Mutating a nanobody against a bacterial DUF4129 domain-containing protein

Target sequence: MIRRYRRWRWWQAVGLAQLRIMAIEHWDPLNVYDSPKDAAVYDPYLERAGRMLRRGKGSDSLARYLGNVRTKAMHLDESETTDELFADRVVAWYSLEAPG

Starting nanobody: QVQLQESGGGLVQAGGSLRLSCAASGSIGRIMKMGWYRQAPGKQRELVAAITGGGGINYANSVKGRFTISRDNAANTVYLQMNSLKPEDTAVYYCNVLVLVGKTYLENYWGQGTQVTVSS

Computed backbone of the complex, before any changes:
């Protein structure tokens, strides 16, 4: 509980902003990387990803969620490899950066 | 608050071509994506082609090389050029527009659909 709260506090202060940059660089299904005013477009989905990470969900669960965002919220085709690679990066990043 | 006007459907022989158009009007905030979906009788609606605001293009595998999506940003209009049409392309084709409202709210608008029928 205390670790989860510290991670939530860190998420609000730093984590979301870092993940937003990663999403623009490595995931970006709407191709907004050239449009800084739209950079927050993914935030609702990244917030849910943050909750999944705090609950200990792994790469497979996160990739499945990202795939649903792509196909169901954005009505784009599957890109299973992109979503899997991004999920791996996010889990690795969270393991290294979130407070212990 | 966004209205979509689709046109260009119809009946065509196999091997023929059609061009679909969809014009968006009204309170058109920031368009994040415009695209085409289709639904044949007894099948699920599927993505045909989409173009993002940043110019990224996505096609269903079944139409690659035959269909071309394009947009006119000044007219908020998306086009689908459909060449080498096959009977399996027969479906109702729907325009879809994804609009960003505020900073984070994505809202989908759908056209009423236009029938494309490809005879053998």
């Amino acid at each position: 509980m205390i670790r989860r709260y510290r991670r939530w506090r860190w998420w609000q202060a730093v984590g979301l902003a870092q993940l937003r940059i990663m999403a623009i660089e490595h995931w970006d299904p709407l191709n907004v990387y050239d449009s800084p005013k739209d950079a927050a477009v993914y935030d609702p989905y990244l917030e849910r990803a943050g909750r999944m990470l705090r609950r200990g969900k792994g790469s497979d669960s996160l990739a499945r969620y990202l795939g649903n965002v792509r196909t169901k919220a954005m009505h784009l085709d599957e890109s299973e490899t992109t979503d899997e690679l991004f999920a791996d990066r996010v889990v690795a990043w969270y393991s290294l950066e979130a407070p212990g | 608050q966004v209205q979509l006007q689709e046109s260009g459907g119809g009946l065509v022989q196999a091997g023929g071509s059609l061009r679909l158009s969809c014009a968006a009007s009204g309170s058109i905030g920031r368009i994040m994506k415009m695209g085409w979906y289709r639904q044949a009788p007894g099948k699920q609606r599927e993505l045909v082609a989409a173009i993002t605001g940043g110019g990224g293009i996505n096609y269903a595998n079944s139409v690659k090389g035959r269909f071309t999506i394009s947009r006119d940003n000044a007219a908020n209009t998306v086009y689908l050029q459909m060449n080498s049409l096959k009977p399996e392309d027969t479906a109702v084709y729907y325009c879809n527009v994804l609009v960003l409202v505020g900073k984070t709210y994505l809202e989908n608008y759908w056209g009423q659909g236009t029938q494309v029928t490809v005879s053998s």

The site on the target comprises a loop from Pro29 to Ser35, a helical stretch bearing Lys37, Asp38, Ala40, Val41, Pro44 and Tyr45, and a helix end and loop from Ala73 to Asp77. The nanobody meets it with all three binding loops (CDR1, CDR2 and CDR3) and some framework residues. Numbering runs sequentially along each chain, without an antibody scheme.

All structures here are computer models, and the binding effects are predicted from them rather than measured. Each round mutates the parent, meaning the best nanobody so far, and is compared with it.

Round 1. Can Gly54 to Arg be regarded as beneficial for engaging the target? Prediction: No, it is detrimental. In CDR2, Gly54 only grazes target Leu30 and Asn31, and with arginine the model finds no convincing placement for the nanobody. The loop may need glycine's small size or flexibility here, though there are no new contacts to confirm that. The starting design remains the parent.

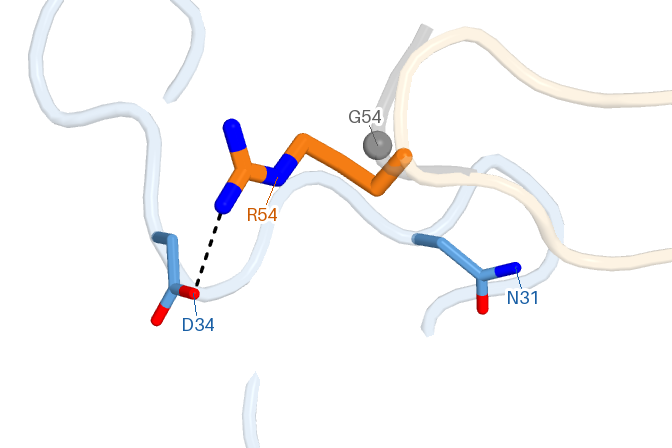
Gly54 to Arg near target Asn31 and Asp34, with the old side chain gray, the new one orange and target residues blue, as in all close-ups. Each close-up shows one of several predicted models, with close polar atoms joined by dashes; the text follows the consensus of the predictions, so the two can differ.

Round 2. Should Asn58 to Phe, together with Leu106 to Pro, go into affinity maturation? Prediction: Yes; the pair seems to boost binding. Asn58 in CDR2 hardly reaches target Leu76, whereas phenylalanine rests against it, a good nonpolar match. In CDR3, Pro106 retains leucine's contact with target Tyr45 but not Val41. The nanobody's Met32 now reaches Val41 and its Tyr105 engages target Pro44, while contacts with target Asn31, His75 and Asp77 thin out. Neither mutation can be credited alone, and both enter the parent.

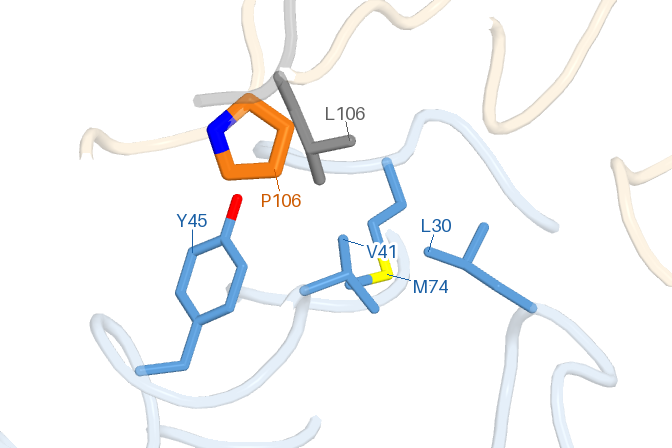
Leu106 to Pro, with target Leu30, Val41, Tyr45 and Met74.

Round 3. Gly55 to Arg: keep or toss, binding-wise? Prediction: Keep; modelled binding improves. Gly55 in CDR2 has no lasting contact with the target. Arginine lies against target Asp34 and forms a salt bridge with it, and the nanobody's Pro106 gains contact with target Val41. Reaching an unused acidic residue plausibly explains the gain. Arg55 joins the parent.

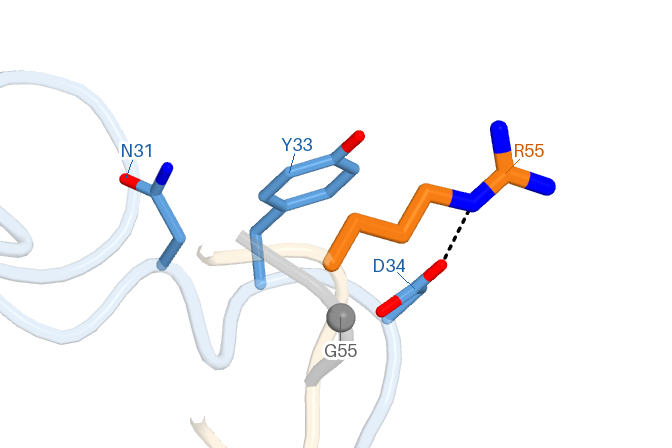
Gly55 to Arg, with target Asn31, Tyr33 and Asp34.

Round 4. Following Arg55 to Thr, how does the nanobody compare with the parent? Prediction: It binds comparably. Threonine gives up the salt bridge but still touches target Asp34, and its backbone hydrogen-bonds to the backbone of target Asn31. One polar interaction may be standing in for the other, so positive charge appears dispensable here. The parent keeps Arg55.

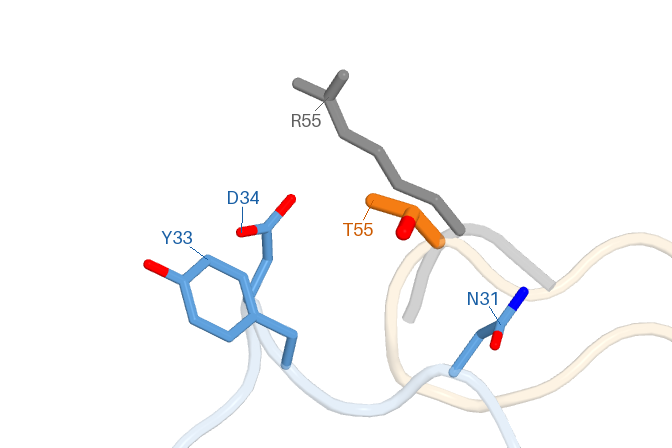
Arg55 to Thr, with target Asn31, Tyr33 and Asp34.

Round 5. By your best estimate, does Met32 to Ile strengthen, weaken or preserve binding? Prediction: It strengthens binding, by this estimate. Both side chains sit against target Asp38 and Val41 from CDR1, and the nanobody's Leu100 now also reaches target Ala40. With so little change in contacts, the reason is uncertain, but the stiffer, branched isoleucine may fit more snugly than flexible methionine. Ile32 is carried forward.

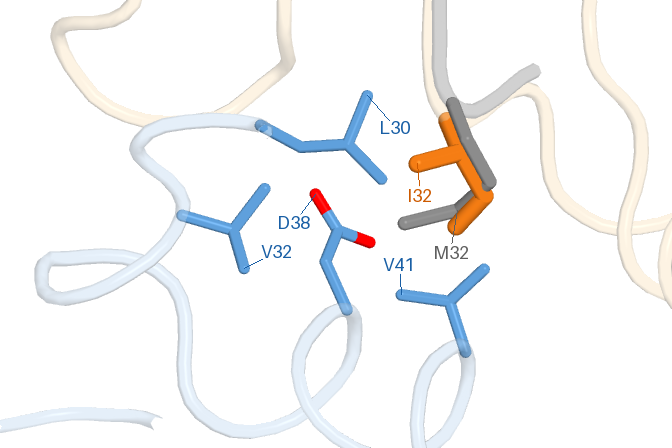
Met32 to Ile, with target Leu30, Val32, Asp38 and Val41.

Round 6. Is binding better after Thr52 to Ile, or not? Prediction: Not better; it is worse. Thr52 in CDR2 touches target Leu30 and hydrogen-bonds to its backbone. Isoleucine keeps the touch but has no hydroxyl for that bond, and bonds to target Asn31 through its own backbone instead. Neighboring contacts shuffle: the nanobody's Ile32 trades target Val41 for Leu30, and Arg55 no longer lies against target Asp34. The hydroxyl probably helps position the loop, and Thr52 stays.

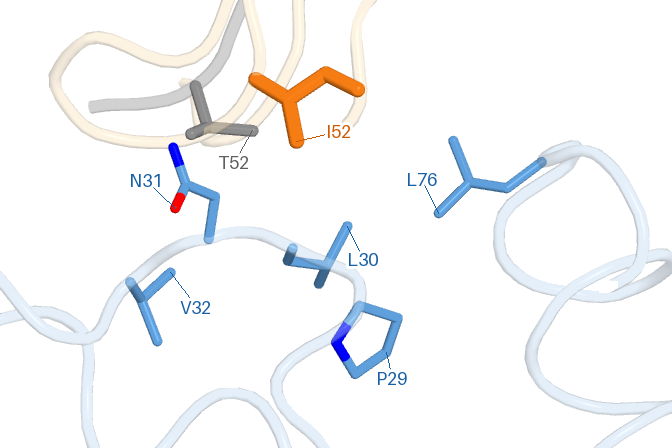
Thr52 to Ile, with target Pro29, Leu30, Asn31, Val32 and Leu76.

Round 7. Are Tyr105 to Pro and Pro106 to Ser, taken together, beneficial for engaging the target? Prediction: No, they are inconsequential. At CDR3 position 105, proline covers target Pro44 and Tyr45 as tyrosine does. Ser106 replaces proline's packing against target Val41 and Tyr45 with backbone and side-chain hydrogen bonds to Tyr45. Polar bonding may offset the lost packing. The parent is unchanged.

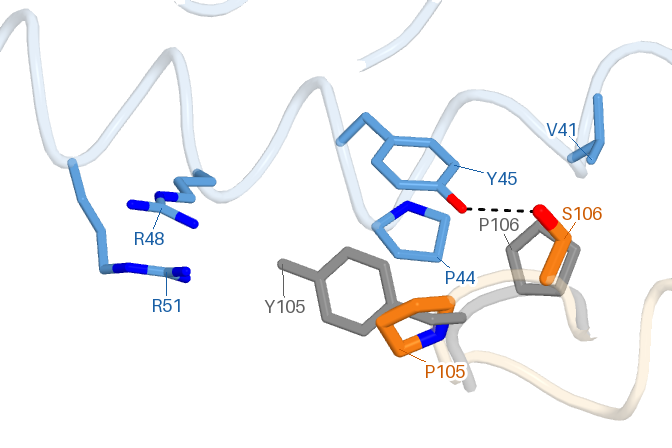
Tyr105 to Pro and Pro106 to Ser, with target Val41, Pro44, Tyr45, Arg48 and Arg51.

Round 8. Should Leu100 to Val, along with Tyr105 to Ile, go into affinity maturation? Prediction: No; the pair seems to undermine binding. Leu100 in CDR3 rests on target Ala40 and Val41, while the shorter valine makes no steady contact. Ile105 preserves the contacts with target Pro44 and Tyr45. The nanobody's Ile32 also loses target Asp38, and Pro106 loses Val41. Shortening residue 100 is the likelier cause, although it is not tested alone. Both mutations are dropped.

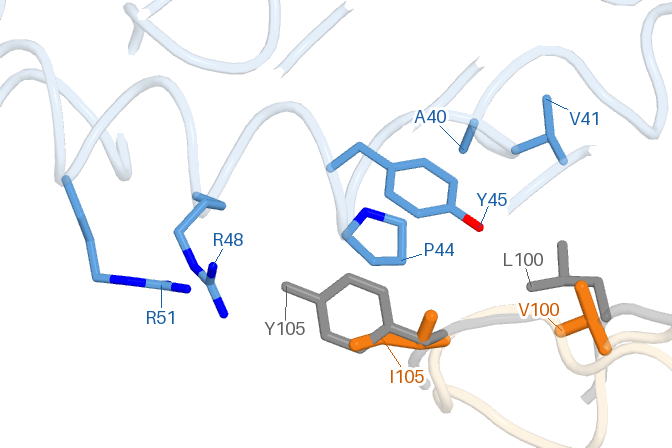
Leu100 to Val and Tyr105 to Ile, with target Ala40, Val41, Pro44 and Tyr45.

Round 9. Tyr105 to Leu: keep or toss? Prediction: Either; computed binding is about the same. Leucine lies against target Pro44 and Tyr45 just as tyrosine does. This suggests that the patch accepts a nonpolar surface without requiring an aromatic ring or a hydroxyl. With nothing gained, the parent retains Tyr105.

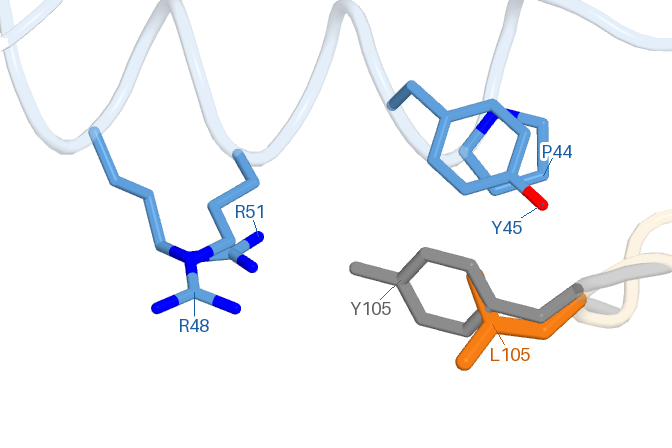
Tyr105 to Leu, with target Pro44, Tyr45, Arg48 and Arg51.

Round 10. After Gly56 to Ser, how does binding compare with the parent's? Prediction: The mutant binds worse. Gly56 in CDR2 makes a backbone-to-backbone hydrogen bond with target Asn31. Serine merely leans on Asn31, and the nanobody's Phe58 loses contact with target Leu30. The loop seems to shift, though these losses alone may not explain the decline. Gly56 stays.

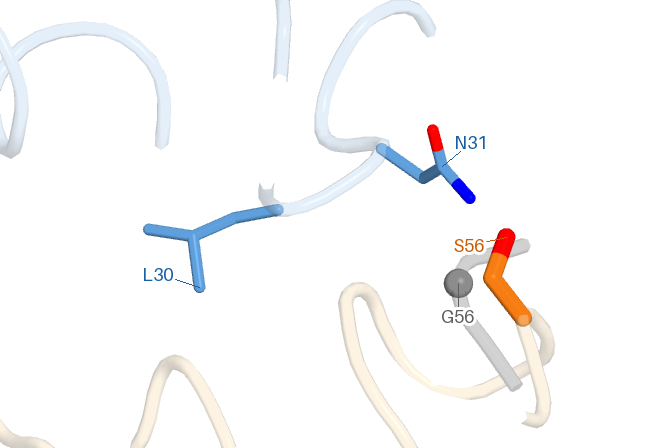
Gly56 to Ser, with target Leu30 and Asn31.

Round 11. Would you estimate that Gly53 to Asp strengthens, weakens or preserves binding? Prediction: It weakens binding greatly. Gly53 in CDR2 sits just within reach of target Ser35 and Asp38, and the aspartate variant yields no reliable bound arrangement. A side chain probably crowds this spot, and a negative one would also repel Asp38. The mutation is discarded.

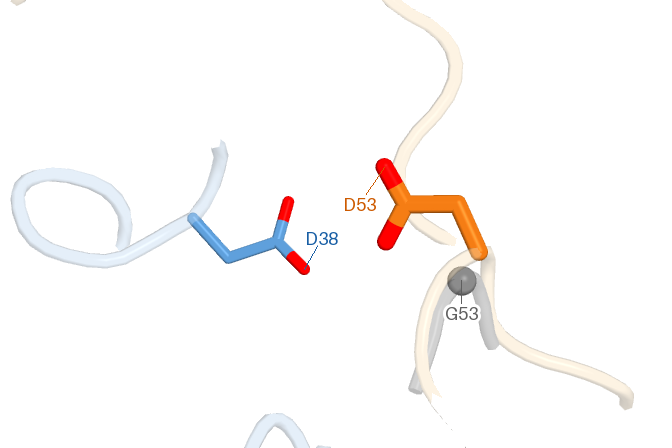
Gly53 to Asp, with target Asp38.

Round 12. Is binding better after Lys33 to Phe? Prediction: No, it is far worse. Lys33 in CDR1 lies along target Leu30 and hydrogen-bonds to the backbone of target Met74. Phenylalanine cannot make that bond, and the nanobody is modelled in a different position, with Phe33 against target Gln18 and Ile21. Lysine's slender chain and amino tip appear closely suited to the original site, and the parent keeps it.

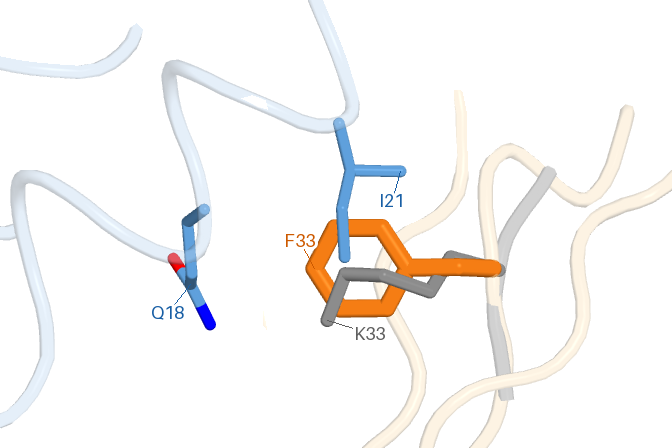
Lys33 to Phe, with target Gln18 and Ile21 and the old nanobody laid onto the new pose.

Round 13. Can Ile32 to Arg be considered beneficial for engaging the target? Prediction: No, it is highly detrimental. Isoleucine fits against target Asp38 and Val41, but with arginine no trustworthy complex emerges. Although Asp38 might seem to invite a positive partner, a long, charged side chain probably suits the space beside nonpolar Val41 poorly. Ile32 remains.

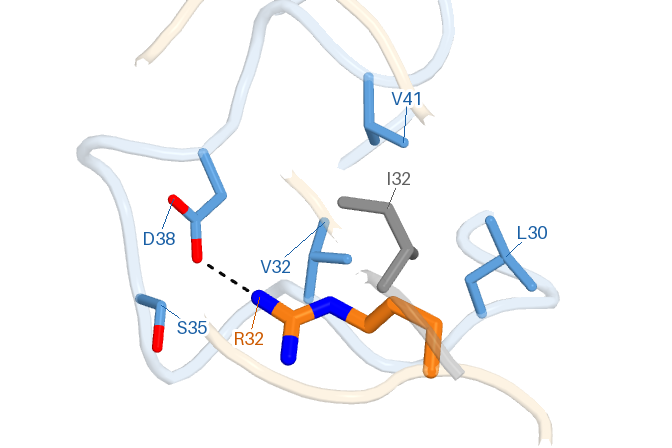
Ile32 to Arg, with target Leu30, Val32, Ser35, Asp38 and Val41.

Round 14. Should Ile32 to Phe, combined with Arg55 to Thr, go into affinity maturation? Prediction: No; the pair seems to undermine binding severely. Phe32 keeps target Asp38 and Val41 and adds Val32, while Thr55 leaves target Asp34 and only brushes Tyr33. The nanobody's Lys33 loses target Leu30, Arg30 no longer rests on target Lys37, and Thr52 moves its hydrogen bond from Leu30 to Asn31. Since Thr55 alone is neutral on an earlier parent in round 4, the bulky ring is the main suspect. Neither mutation is kept.

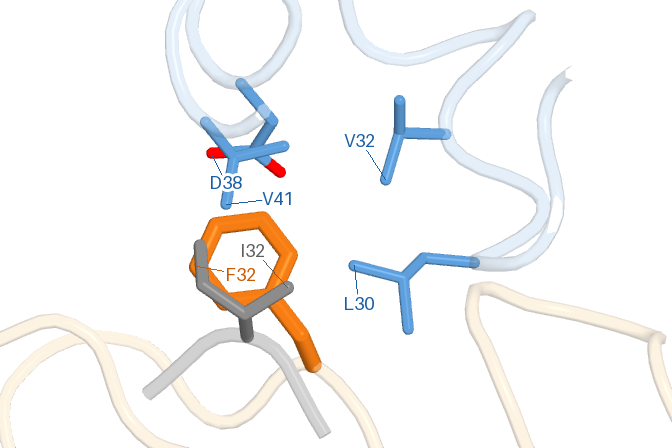
Ile32 to Phe, with target Leu30, Val32, Asp38 and Val41.

Round 15. Gly56 to Asn plus Asn108 to Met: keep or toss? Prediction: Toss; expected binding worsens sharply. In the parent, Gly56 bonds to the backbone of target Asn31, while Asn108 in CDR3 bonds to the backbone of target Ala73 and touches His75. The double mutant has no dependable docked position. Methionine lacks asparagine's hydrogen-bonding amide, and Asn56 may disturb CDR2, but their effects cannot be separated. The parent stands.

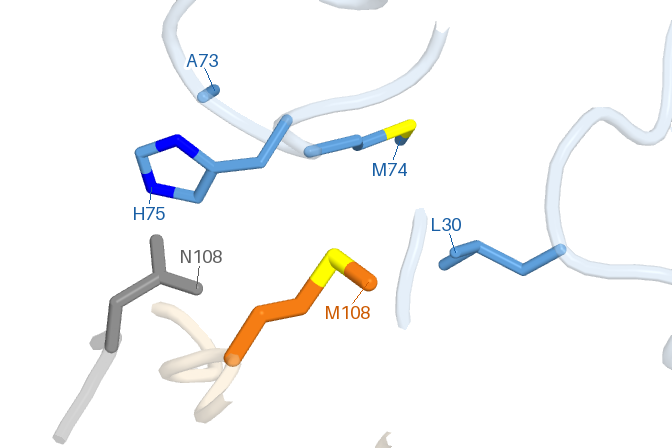
Asn108 to Met, with target Leu30, Ala73, Met74 and His75.

Round 16. Following Lys33 to Arg, how does the nanobody compare with the parent? Prediction: It binds far worse. Arginine keeps the charge, the contact with target Leu30 and the bond to the backbone of target Met74. However, the nanobody's Thr52 no longer rests against Leu30, and Phe58 loses target Leu76. The broader tip may displace these neighbors, though the contacts hardly account for so large a drop. Lys33 stays.

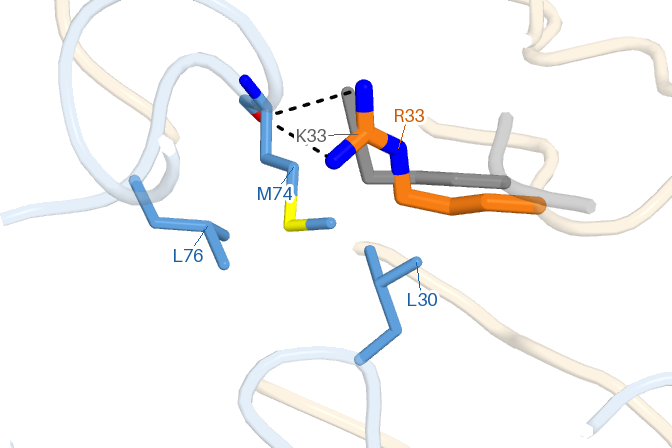
Lys33 to Arg, with target Leu30, Met74 and Leu76.

Round 17. What is your best estimate of the effect of Gly56 to Thr on binding? Prediction: It roughly preserves binding. Threonine loses glycine's backbone bond and only skims target Asn31, and the nanobody's Phe58 slips off target Leu30 and Leu76. In exchange, framework Leu47 reaches Leu76, and Arg55 trades packing on target Asp34 for packing and a hydrogen bond with Tyr33. These gains may supply compensation that serine lacks. The parent keeps Gly56.

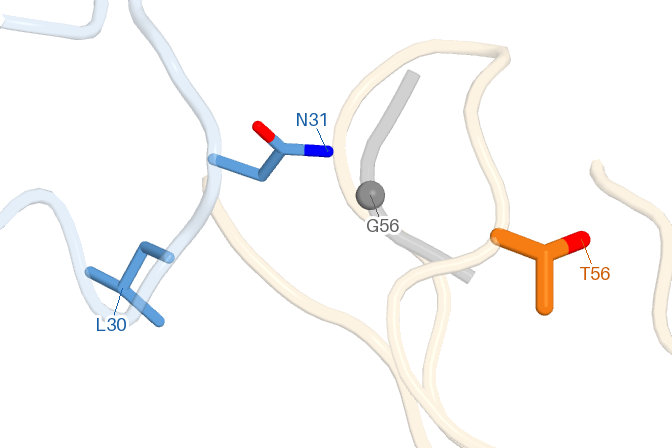
Gly56 to Thr, with target Leu30 and Asn31.

Round 18. Is binding better after Gly53 to Asn, or not? Prediction: Not better; it is worse. Where glycine scarcely meets the target, asparagine presses on target Asp38 and hydrogen-bonds to it, but the nanobody's Asn108 loses target His75. The penalty is milder than with aspartate, consistent with crowding without the added charge repulsion. Gly53 is retained.

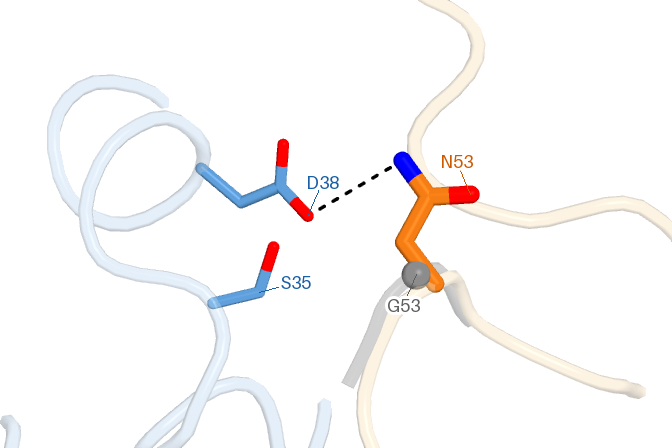
Gly53 to Asn, with target Ser35 and Asp38.

The best design overall is the parent established in round 5, carrying Met32 to Ile, Gly55 to Arg, Asn58 to Phe and Leu106 to Pro. Its interface is modelled with confidence, and it is predicted to bind far better than the starting nanobody.

Final nanobody: QVQLQESGGGLVQAGGSLRLSCAASGSIGRIIKMGWYRQAPGKQRELVAAITGGRGIFYANSVKGRFTISRDNAANTVYLQMNSLKPEDTAVYYCNVLVLVGKTYPENYWGQGTQVTVSS

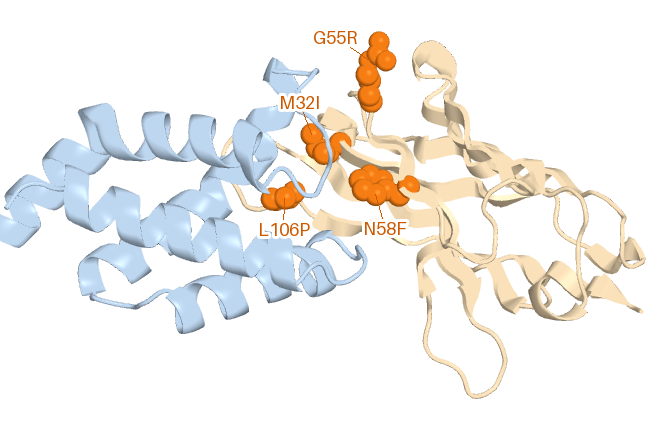
The whole final complex, with the target pale blue, the nanobody pale orange and side chains that differ from the start as orange spheres.

What does this target want from a binder? The predictions favor well-fitted nonpolar side chains on its nonpolar patches: Ile32 against target Val41 and Asp38, Leu100 against Ala40 and Val41, and Phe58 against Leu30 and Leu76, although the last two are varied only in pairs. Positions 105 and 106 cover target Pro44 and Tyr45 and are more forgiving, accepting Tyr or Leu before Pro106, or Pro followed by Ser.

Among polar residues, the predictions favor Lys33 and Thr52, which bond to the target backbone at Met74 and Leu30, and Arg or Thr at 55 beside target Asp34. The modelled interface also includes the nanobody's Arg30 paired with target Asp38, Leu98 on Leu30, and Tyr37, Asn108 and Trp110 around His75, none of them tested individually.

The predictions argue for keeping glycine at 53 and 54, and glycine or threonine rather than serine at 56. They disfavor bulky or charged residues at 32, removing the hydroxyl at 52, replacing Lys33 even with arginine, and putting a negative charge at 53, next to target Asp38.